The site posed a mixed chemical problem. Its loops and the start of a neighbouring helix presented charged side chains, exposed backbone and patches of nonpolar surface close together, and a binder had to cover them while making up for the water it displaced. The target was a bacterial FMN-binding domain-containing protein, and the binder was a largely helical minibinder of 71 residues.

Target sequence: MKTSPWALIPLAVISTSAHATAYLTVEQAQRTIFPGATFAATGQPNVWRTSNGGVFVVDRVVGKHEFITMAVGINANGSVKQIEIMDYRESYGYEVRDAAWRAQFVGKTANSQLELNADIKNISGATLSSKHVTDGVKRILRKYESSLKGG

Starting binder sequence: PLSIPEMLARSRAMVAYIRAYFATGDPALREEFSERFGFDIEDLSLEDAEDLEREDEHHAAIEARRERRRQ

Computed backbone of the complex, before any changes:
């Protein structure tokens, strides 16, 4: 039996509350990464197939003291379409949300190095968060490589 | 959000568990870490322990400098 930690991913809280820290809901991340696509549920609650033959994955990684929730869009050819940081609660390292930093992942594949200070630039003062986001993207690409070949 | 002293105390505790776990393999340490911090210790490494210490000390030093300049 598997208990998926992603079955417990909290829904993003909409900004009408003074205590809300939500950046993106799943639906917002889907529309941002794959504009115009539709998304089909799979047997895994954190994974969708996209109408254009790709995969959309929500995952979380250990940041420093909190989890980071991220979305990874993977094209039909196995390359990263884009990543989004959906929830980031650390006191430092918000730069992982910057478009320029996230753009470094575009085009990466399961065969890419995906390593800080090699093909992904570090963020000063946020090595742990940037390292774990990078490692999470690599893990996701490796996990879903074979699913995309059948698709 | 954690204050600087709370952040440092949490980091020190995490580091102690990480180092002890990877030295011994004791499953009780893995279980305790998960209960206390909400993470699976197998998702972390000895390098992460070093980075955690360095980053928290770095930010604590920046905050201490800011506080001195305000006084």
């Amino acid at each position: 039996m598997k208990t998926s930690p992603w079955a417990l991913i909290p829904l993003a809280v909409i900004s009408t509350s003074a205590h809300a820290t939500a950046y993106l809901t799943v639906e917002q991340a889907q529309r941002t990464i794959f504009p115009g696509a539709t998304f089909a549920a799979t047997g895994q609650p954190n994974v969708w197939r996209t109408s254009n033959g790709g995969v959309f994955v929500v995952d979380r990684v250990v940041g420093k003291h909190e989890f980071i929730t991220m979305a990874v869009g993977i094209n039909a050819n196995g390359s990263v379409k884009q990543i989004e940081i959906m929830d980031y609660r650390e006191s430092y390292g918000y730069e992982v949300r910057d478009a320029a930093w996230r753009a470094q992942f575009v085009g990466k594949t399961a065969n890419s190095q995906l390593e800080l200070n090699a093909d992904i630039k570090n963020i000063s003062g946020a090595t742990l968060s940037s390292k774990h986001v990078t490692d999470g993207v690599k893990r996701i690409l490796r996990k879903y490589e074979s699913s995309l070949k059948g698709g | 959000p954690l204050s600087i002293p709370e952040m440092l105390a949490r980091s020190r505790a995490m580091v102690a568990y990480i180092r002890a776990y990877f030295a011994t393999g004791d499953p009780a340490l893995r279980e305790e870490f998960s209960e206390r911090f909400g993470f699976d210790i197998e998702d972390l490494s000895l390098e992460d322990a070093e980075d955690l210490e360095r980053e928290d000390e770095h930010h604590a030093a920046i905050e201490a400098r800011r506080e001195r300049r305000r006084q």

All structures and effects on binding described here came from computational prediction, not from experiment. Each trial made one or more replacements in the incumbent, the best design up to that point, and was compared with it.

## Trial 1: M7L

The first replacement, M7L, was predicted to help binding. In the binder's first helix, Met7 had rested against the target's His65 and Tyr92, whereas leucine kept only the His65 contact. The shorter, less flexible side chain may have been easier to hold in place, but the contacts alone did not explain the gain. M7L was carried forward.

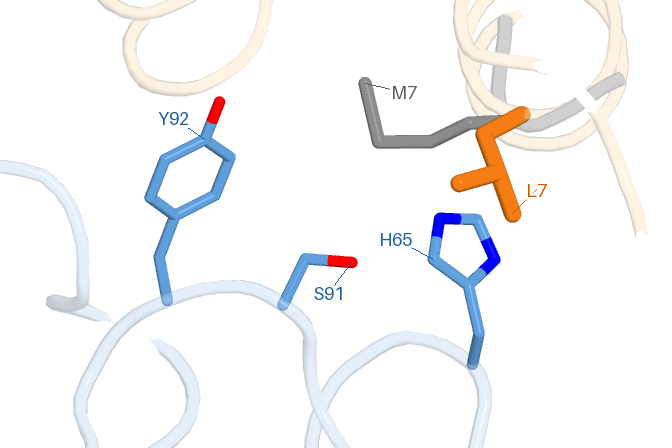
M7L beside target His65, Ser91 and Tyr92, with the old side chain in gray, the new one in orange and target residues in blue. Here and below, any dashes link polar atoms that lie close in one sampled model; the text counts only contacts that most of the models share.

## Trial 2: R10E

R10E seemed to hurt modelled binding severely. Arg10, also in the binder's first helix, had lain against the target's His65 and hydrogen-bonded to it. With glutamate there, the binder could not be placed reliably on the target. Glutamate is shorter, opposite in charge and lacks arginine's hydrogen-bond donors, and any of these differences could have mattered. The incumbent stayed.

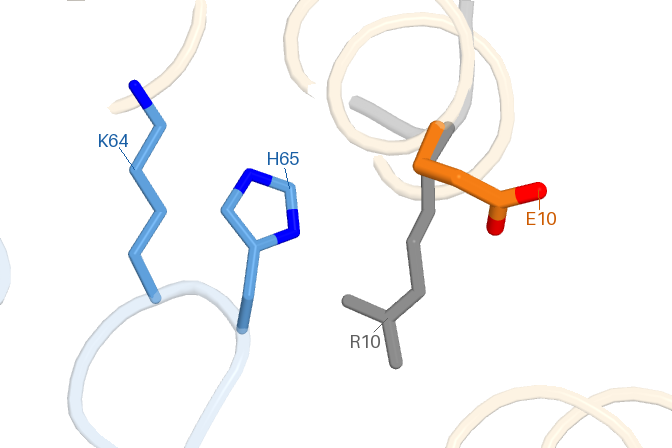
R10E overlaid on the earlier design's pose, with target Lys64 and His65.

## Trial 3: D51L

The D51L variant was predicted to engage the target about as strongly as the incumbent did. Asp51, in the binder's third helix, had touched the target's Thr127 and Leu128 and formed a salt bridge with its Lys131. Leucine preserved the packing but gave up the bridge.

Elsewhere, binder Glu63 met target Tyr92, binder Glu55 lost its salt bridge to target Lys64, and binder Glu55 and His59 no longer packed against target Gly125. The charge at position 51 appeared dispensable, perhaps because the binder's Glu47 and Asp48 also paired with that same Lys131. The replacement was not kept.

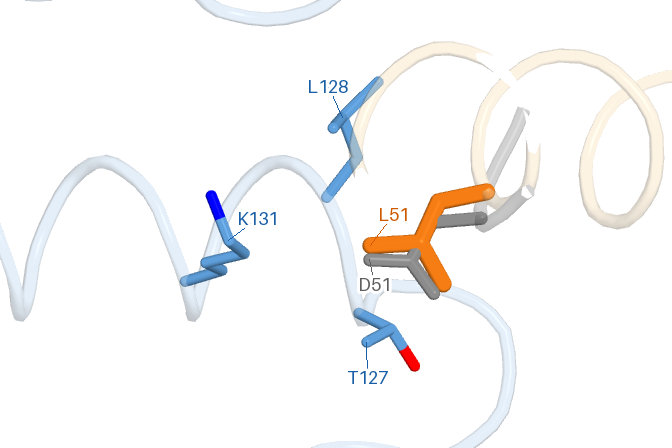
D51L with target Thr127, Leu128 and Lys131.

## Trial 4: E55Y

For the E55Y variant, predicted binding deteriorated sharply. Glu55, in the binder's third helix, had formed a salt bridge with target Lys64, lain against Gly125 and Ala126, and hydrogen-bonded to the backbone of Thr127 and Leu128. Those last residues began a target helix, a place where backbone NH groups typically lack partners and suit a carboxylate. Tyrosine gave no dependable binding pose, plausibly because a bulky, neutral ring could not fill that role. Glu55 remained in the incumbent.

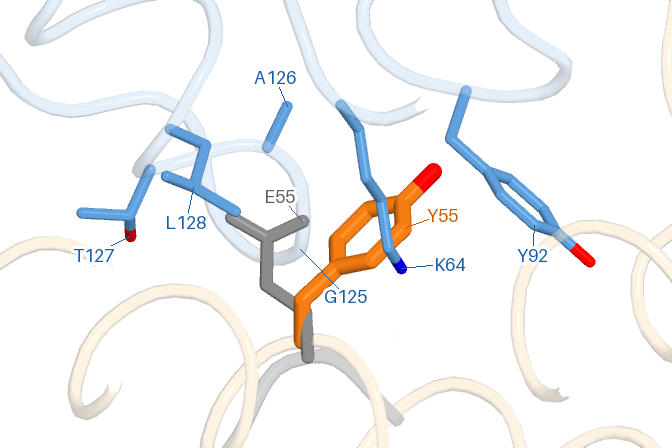
E55Y overlaid on the earlier design's pose, with target Lys64, Tyr92 and Gly125 through Leu128.

## Trial 5: D48H+H58Q+H59V

Computed against the incumbent, D48H+H58Q+H59V came out negative for binding. All three positions lay in the binder's third helix. Asp48 had contacted target Leu128, paired with Lys131 and hydrogen-bonded to His132, while histidine instead met target Lys64 and bonded to its backbone. Binder His58 and His59 had both covered target Gly125, with His59 also bonding to that residue's backbone and touching target Tyr92. Neither Gln58 nor Val59 kept a lasting contact.

The binder's Leu2, Leu7 and Met14 gained contacts, but others disappeared, including the hydrogen bond from binder Arg10 to target His65. The decline could not be assigned to any one replacement, and none was kept.

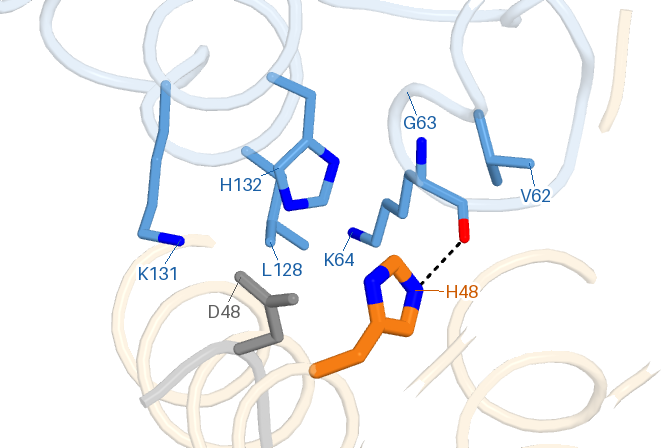
D48H with target Val62, Gly63, Lys64, Leu128, Lys131 and His132.

## Trial 6: E55L

Next came E55L, which was predicted to hurt binding badly. Leucine could supply neither the salt bridge from binder Glu55 to target Lys64 nor its hydrogen bonds to the target backbone at Thr127 and Leu128, and no trustworthy complex emerged. Since leucine is smaller than tyrosine and favours helices, loss of the carboxylate was a likelier common cause than bulk alone. The incumbent was unchanged.

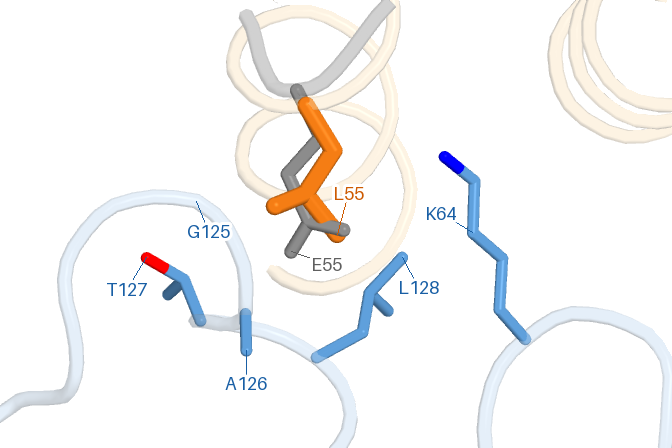
E55L overlaid on the earlier design's pose, with target Lys64 and Gly125 through Leu128.

## Trial 7: D56W

D56W appeared to do great harm to computed binding. Asp56, in the binder's third helix, had formed a salt bridge with target Lys64, and with tryptophan the binder's placement became uncertain. The lost charge pair, the added bulk or both may have been responsible, and this trial could not separate them. Asp56 was retained.

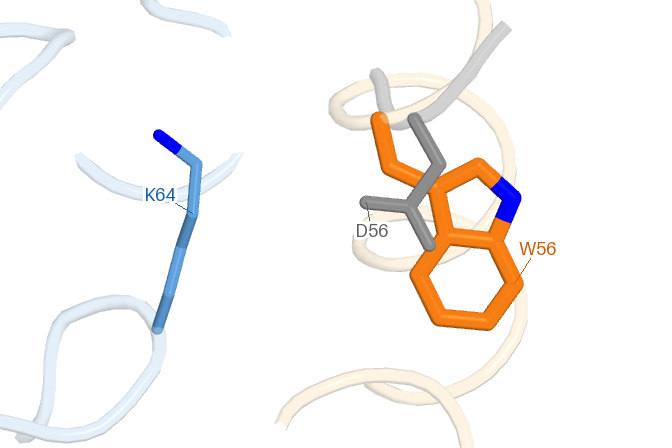
D56W with target Lys64.

## Trial 8: R10Q

The R10Q variant was predicted to engage the target far less strongly than the incumbent did. Where binder Arg10 had packed against and hydrogen-bonded to target His65, glutamine left no well-defined arrangement of the two proteins. Glutamine is neutral, so the earlier R10E result was probably not just a matter of added negative charge. Arginine's reach or its positively charged guanidinium group seemed to be needed, and Arg10 stayed.

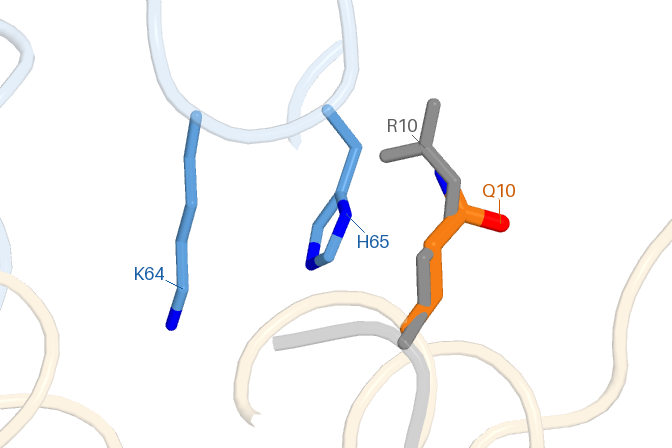
R10Q overlaid on the earlier design's pose, with target Lys64 and His65.

## Trial 9: I4F

For the I4F variant, modelled binding improved. Ile4, near the start of the binder's first helix, had made no consistent contact with the target. Phenylalanine just grazed target Tyr92, while binder His59 lost its packing against target Gly125. The larger ring may have begun to cover the tyrosine, although so faint a contact hardly accounted for the gain. I4F joined M7L in the incumbent.

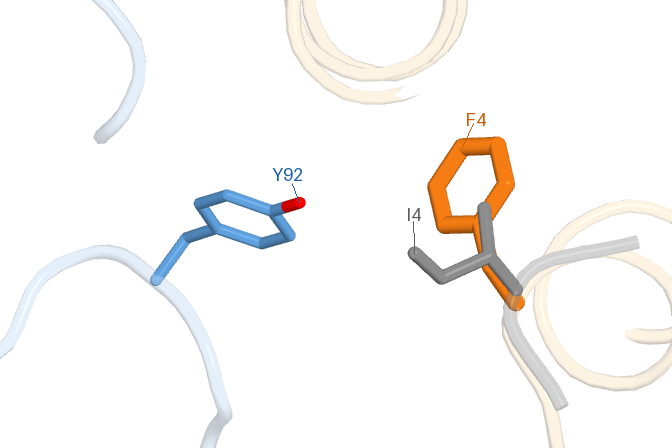
I4F with target Tyr92.

## Trial 10: D51L

Computed against the new incumbent, D51L was again flat for binding. As before, leucine kept the contacts of binder Asp51 with target Thr127 and Leu128 and lost the salt bridge to Lys131. This time binder Glu47 also exchanged its bridge to that lysine for simple packing, binder Glu55 lost contacts with target Lys64 and Gly125, and binder Arg66 gained a hydrogen bond to target Tyr92. The repeat supported the view that position 51 did not need a charge. The replacement was again left out.

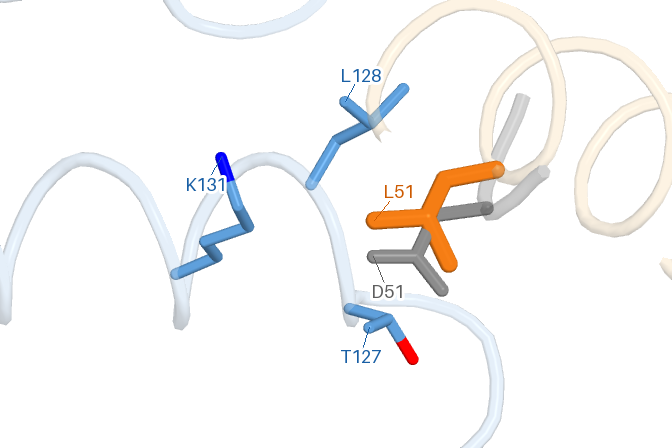
D51L beside target Thr127, Leu128 and Lys131.

## Trial 11: L44S

Turning to L44S, the prediction was a large loss of binding. Leu44, in a binder loop, had sat against Val62 on a target strand, and the small, polar serine made no stable contact. Binder Phe39 also came away from target His65 and Glu66, and binder Arg10 lost a hydrogen bond to that histidine, although binder Phe4 settled against target Tyr92. The leucine probably both covered a nonpolar patch and supported the interface around it, and it remained in the incumbent.

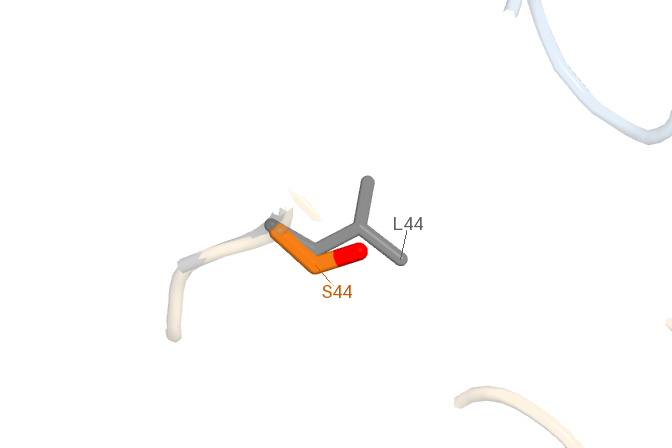
L44S, with the old binder superimposed on the new pose.

## Trial 12: D48Q

D48Q seemed to weaken predicted binding greatly. Binder Asp48 had touched target Leu128 and His132, hydrogen-bonded to the latter and formed a salt bridge with Lys131. Glutamine touched target Thr127 instead, and the binder shifted, with its Arg10 and Phe39 losing contacts on the target loop around His65. Together with the trial containing D48H, this suggested that the short, charged aspartate helped keep the binder in register. The variant was set aside.

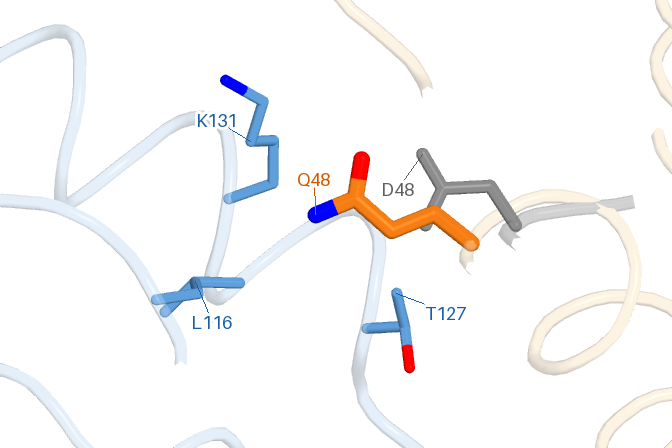
D48Q, with the old binder superimposed on the new pose, near target Leu116, Thr127 and Lys131.

## Trial 13: R10T+L52W+R66V

The R10T+L52W+R66V variant was expected to engage the target much less strongly than the incumbent did. Binder Thr10 still touched target His65 but lacked arginine's hydrogen bonds to its side chain and backbone. In the binder's third helix, Trp52 lay against target Lys64 and Leu128 as leucine had, and Val66 lost arginine's glancing contact with target Tyr92.

The backbone of binder Leu7 gained a hydrogen bond to target His65, while binder Glu55 lost contacts with target Lys64 and Gly125. Earlier trials made the removal of Arg10 a likely contributor, but the effects were not separable. None of these replacements was carried forward.

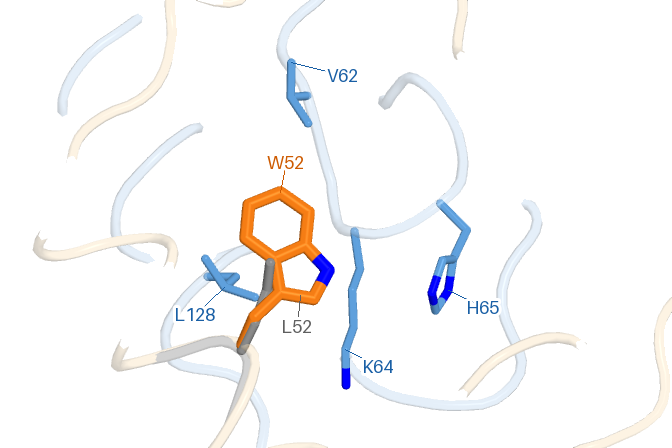
L52W with target Val62, Lys64, His65 and Leu128.

## Trial 14: D51P

For the D51P variant, computed binding fell steeply. The binder adopted a different pose, in which Pro51 met target Tyr92 in place of the aspartate's partners Thr127, Leu128 and Lys131. Leucine had been tolerated here, so the missing salt bridge was an unlikely explanation. Proline lacks a backbone NH and more probably distorted the binder's third helix. The incumbent stood.

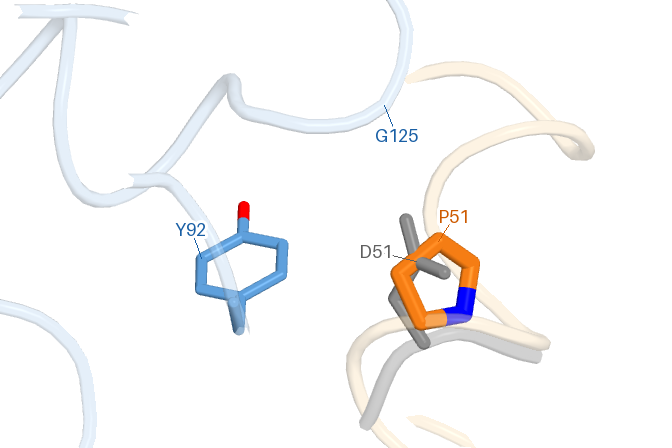
D51P, with the old binder superimposed on the new pose, near target Tyr92 and Gly125.

## Trial 15: F39Y+L52Y+E55D

Computed against the incumbent, F39Y+L52Y+E55D came out positive for binding. In a binder loop, Tyr39 kept phenylalanine's contacts with target Val62, His65, Glu66 and Phe67, added Gly63, and hydrogen-bonded to the backbone of Gly63, His65 and Glu66. Binder Tyr52 kept leucine's contacts with target Lys64 and Leu128 and added a bond to the Lys64 backbone. At both positions, a ring bearing a hydroxyl could combine packing with hydrogen bonding.

Binder Asp55 gave up glutamate's salt bridge to target Lys64 and its packing against Leu128, but kept the bonds to the target backbone at Thr127 and Leu128 and added one to the Thr127 side chain. This fitted the idea that the carboxylate mattered mainly for capping the target helix.

Elsewhere, binder Phe4 and Leu7 settled against target Tyr92, binder His59 regained its packing with target Gly125, and binder Arg10 lost its bond to the backbone of target His65. No single replacement could be credited, and all three were carried forward.

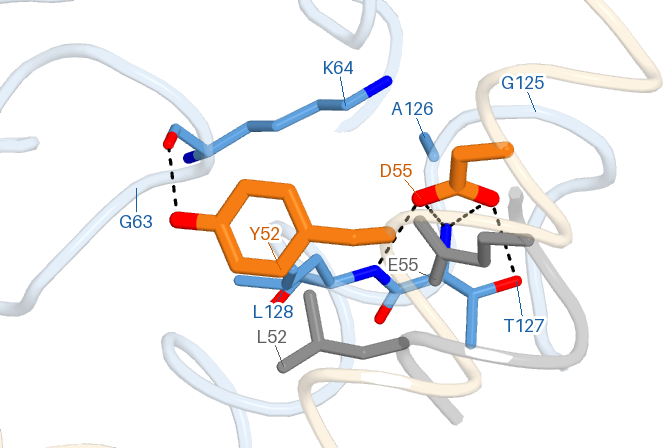
E55D and L52Y with target Gly63, Lys64 and Gly125 through Leu128.

## Trial 16: P1A

As for P1A, it left predicted binding about the same. Neither proline nor alanine at the binder's N-terminus made a persistent contact with the target, which was consistent with the lack of effect. Pro1 was kept.

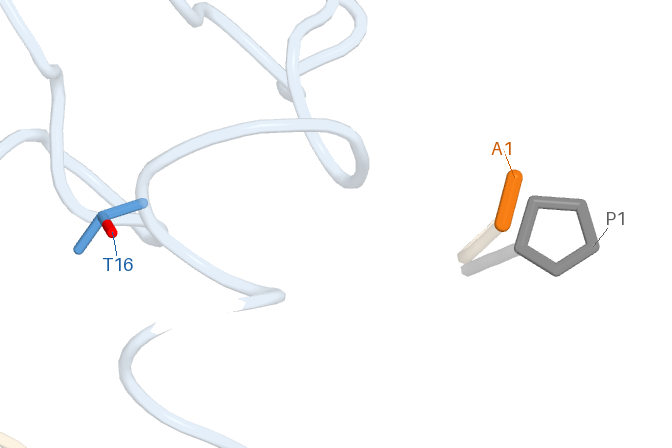
P1A with target Thr16.

## The resulting design

The best design overall carried I4F+M7L+F39Y+L52Y+E55D. It ranked far above the start in predicted binding, and its interface was modelled with confidence.

Final binder sequence: PLSFPELLARSRAMVAYIRAYFATGDPALREEFSERFGYDIEDLSLEDAEDYERDDEHHAAIEARRERRRQ

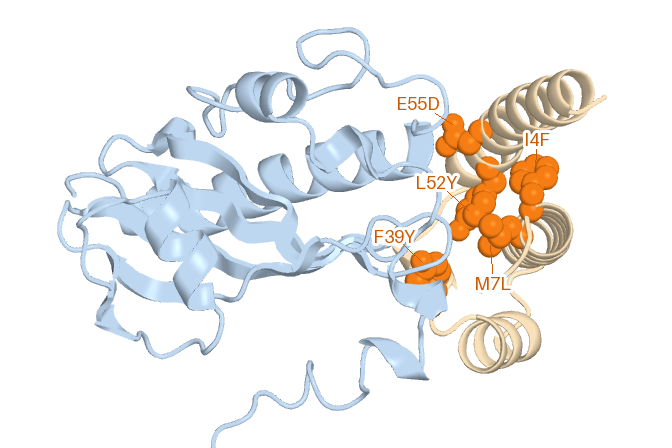
The whole final complex, with the target in pale blue, the binder in pale orange and the side chains that differ from the start as orange spheres.

Along the binder's third helix, the predictions favoured well-placed carboxylates: one at position 55 for the target backbone at Thr127 and Leu128, Asp48 for target Lys131 and His132, and Asp56 for target Lys64. Position 51 accepted either aspartate or leucine. Binder His58 and His59 covered the target loop around Gly125, although neither was tested alone.

Around target Val62 to Phe67, the predictions favoured arginine at binder position 10 and a nonpolar leucine at 44. Tyrosines at 39 and 52 added hydrogen bonds to the target backbone there, but were favoured only as a set with Asp55. Phenylalanine at 4 and leucine at 7 supplied nonpolar cover for target Tyr92.

The predictions argued against removing the carboxylates at binder positions 48, 55 or 56, putting a shorter polar residue in place of Arg10 or Leu44, and placing proline within the third helix.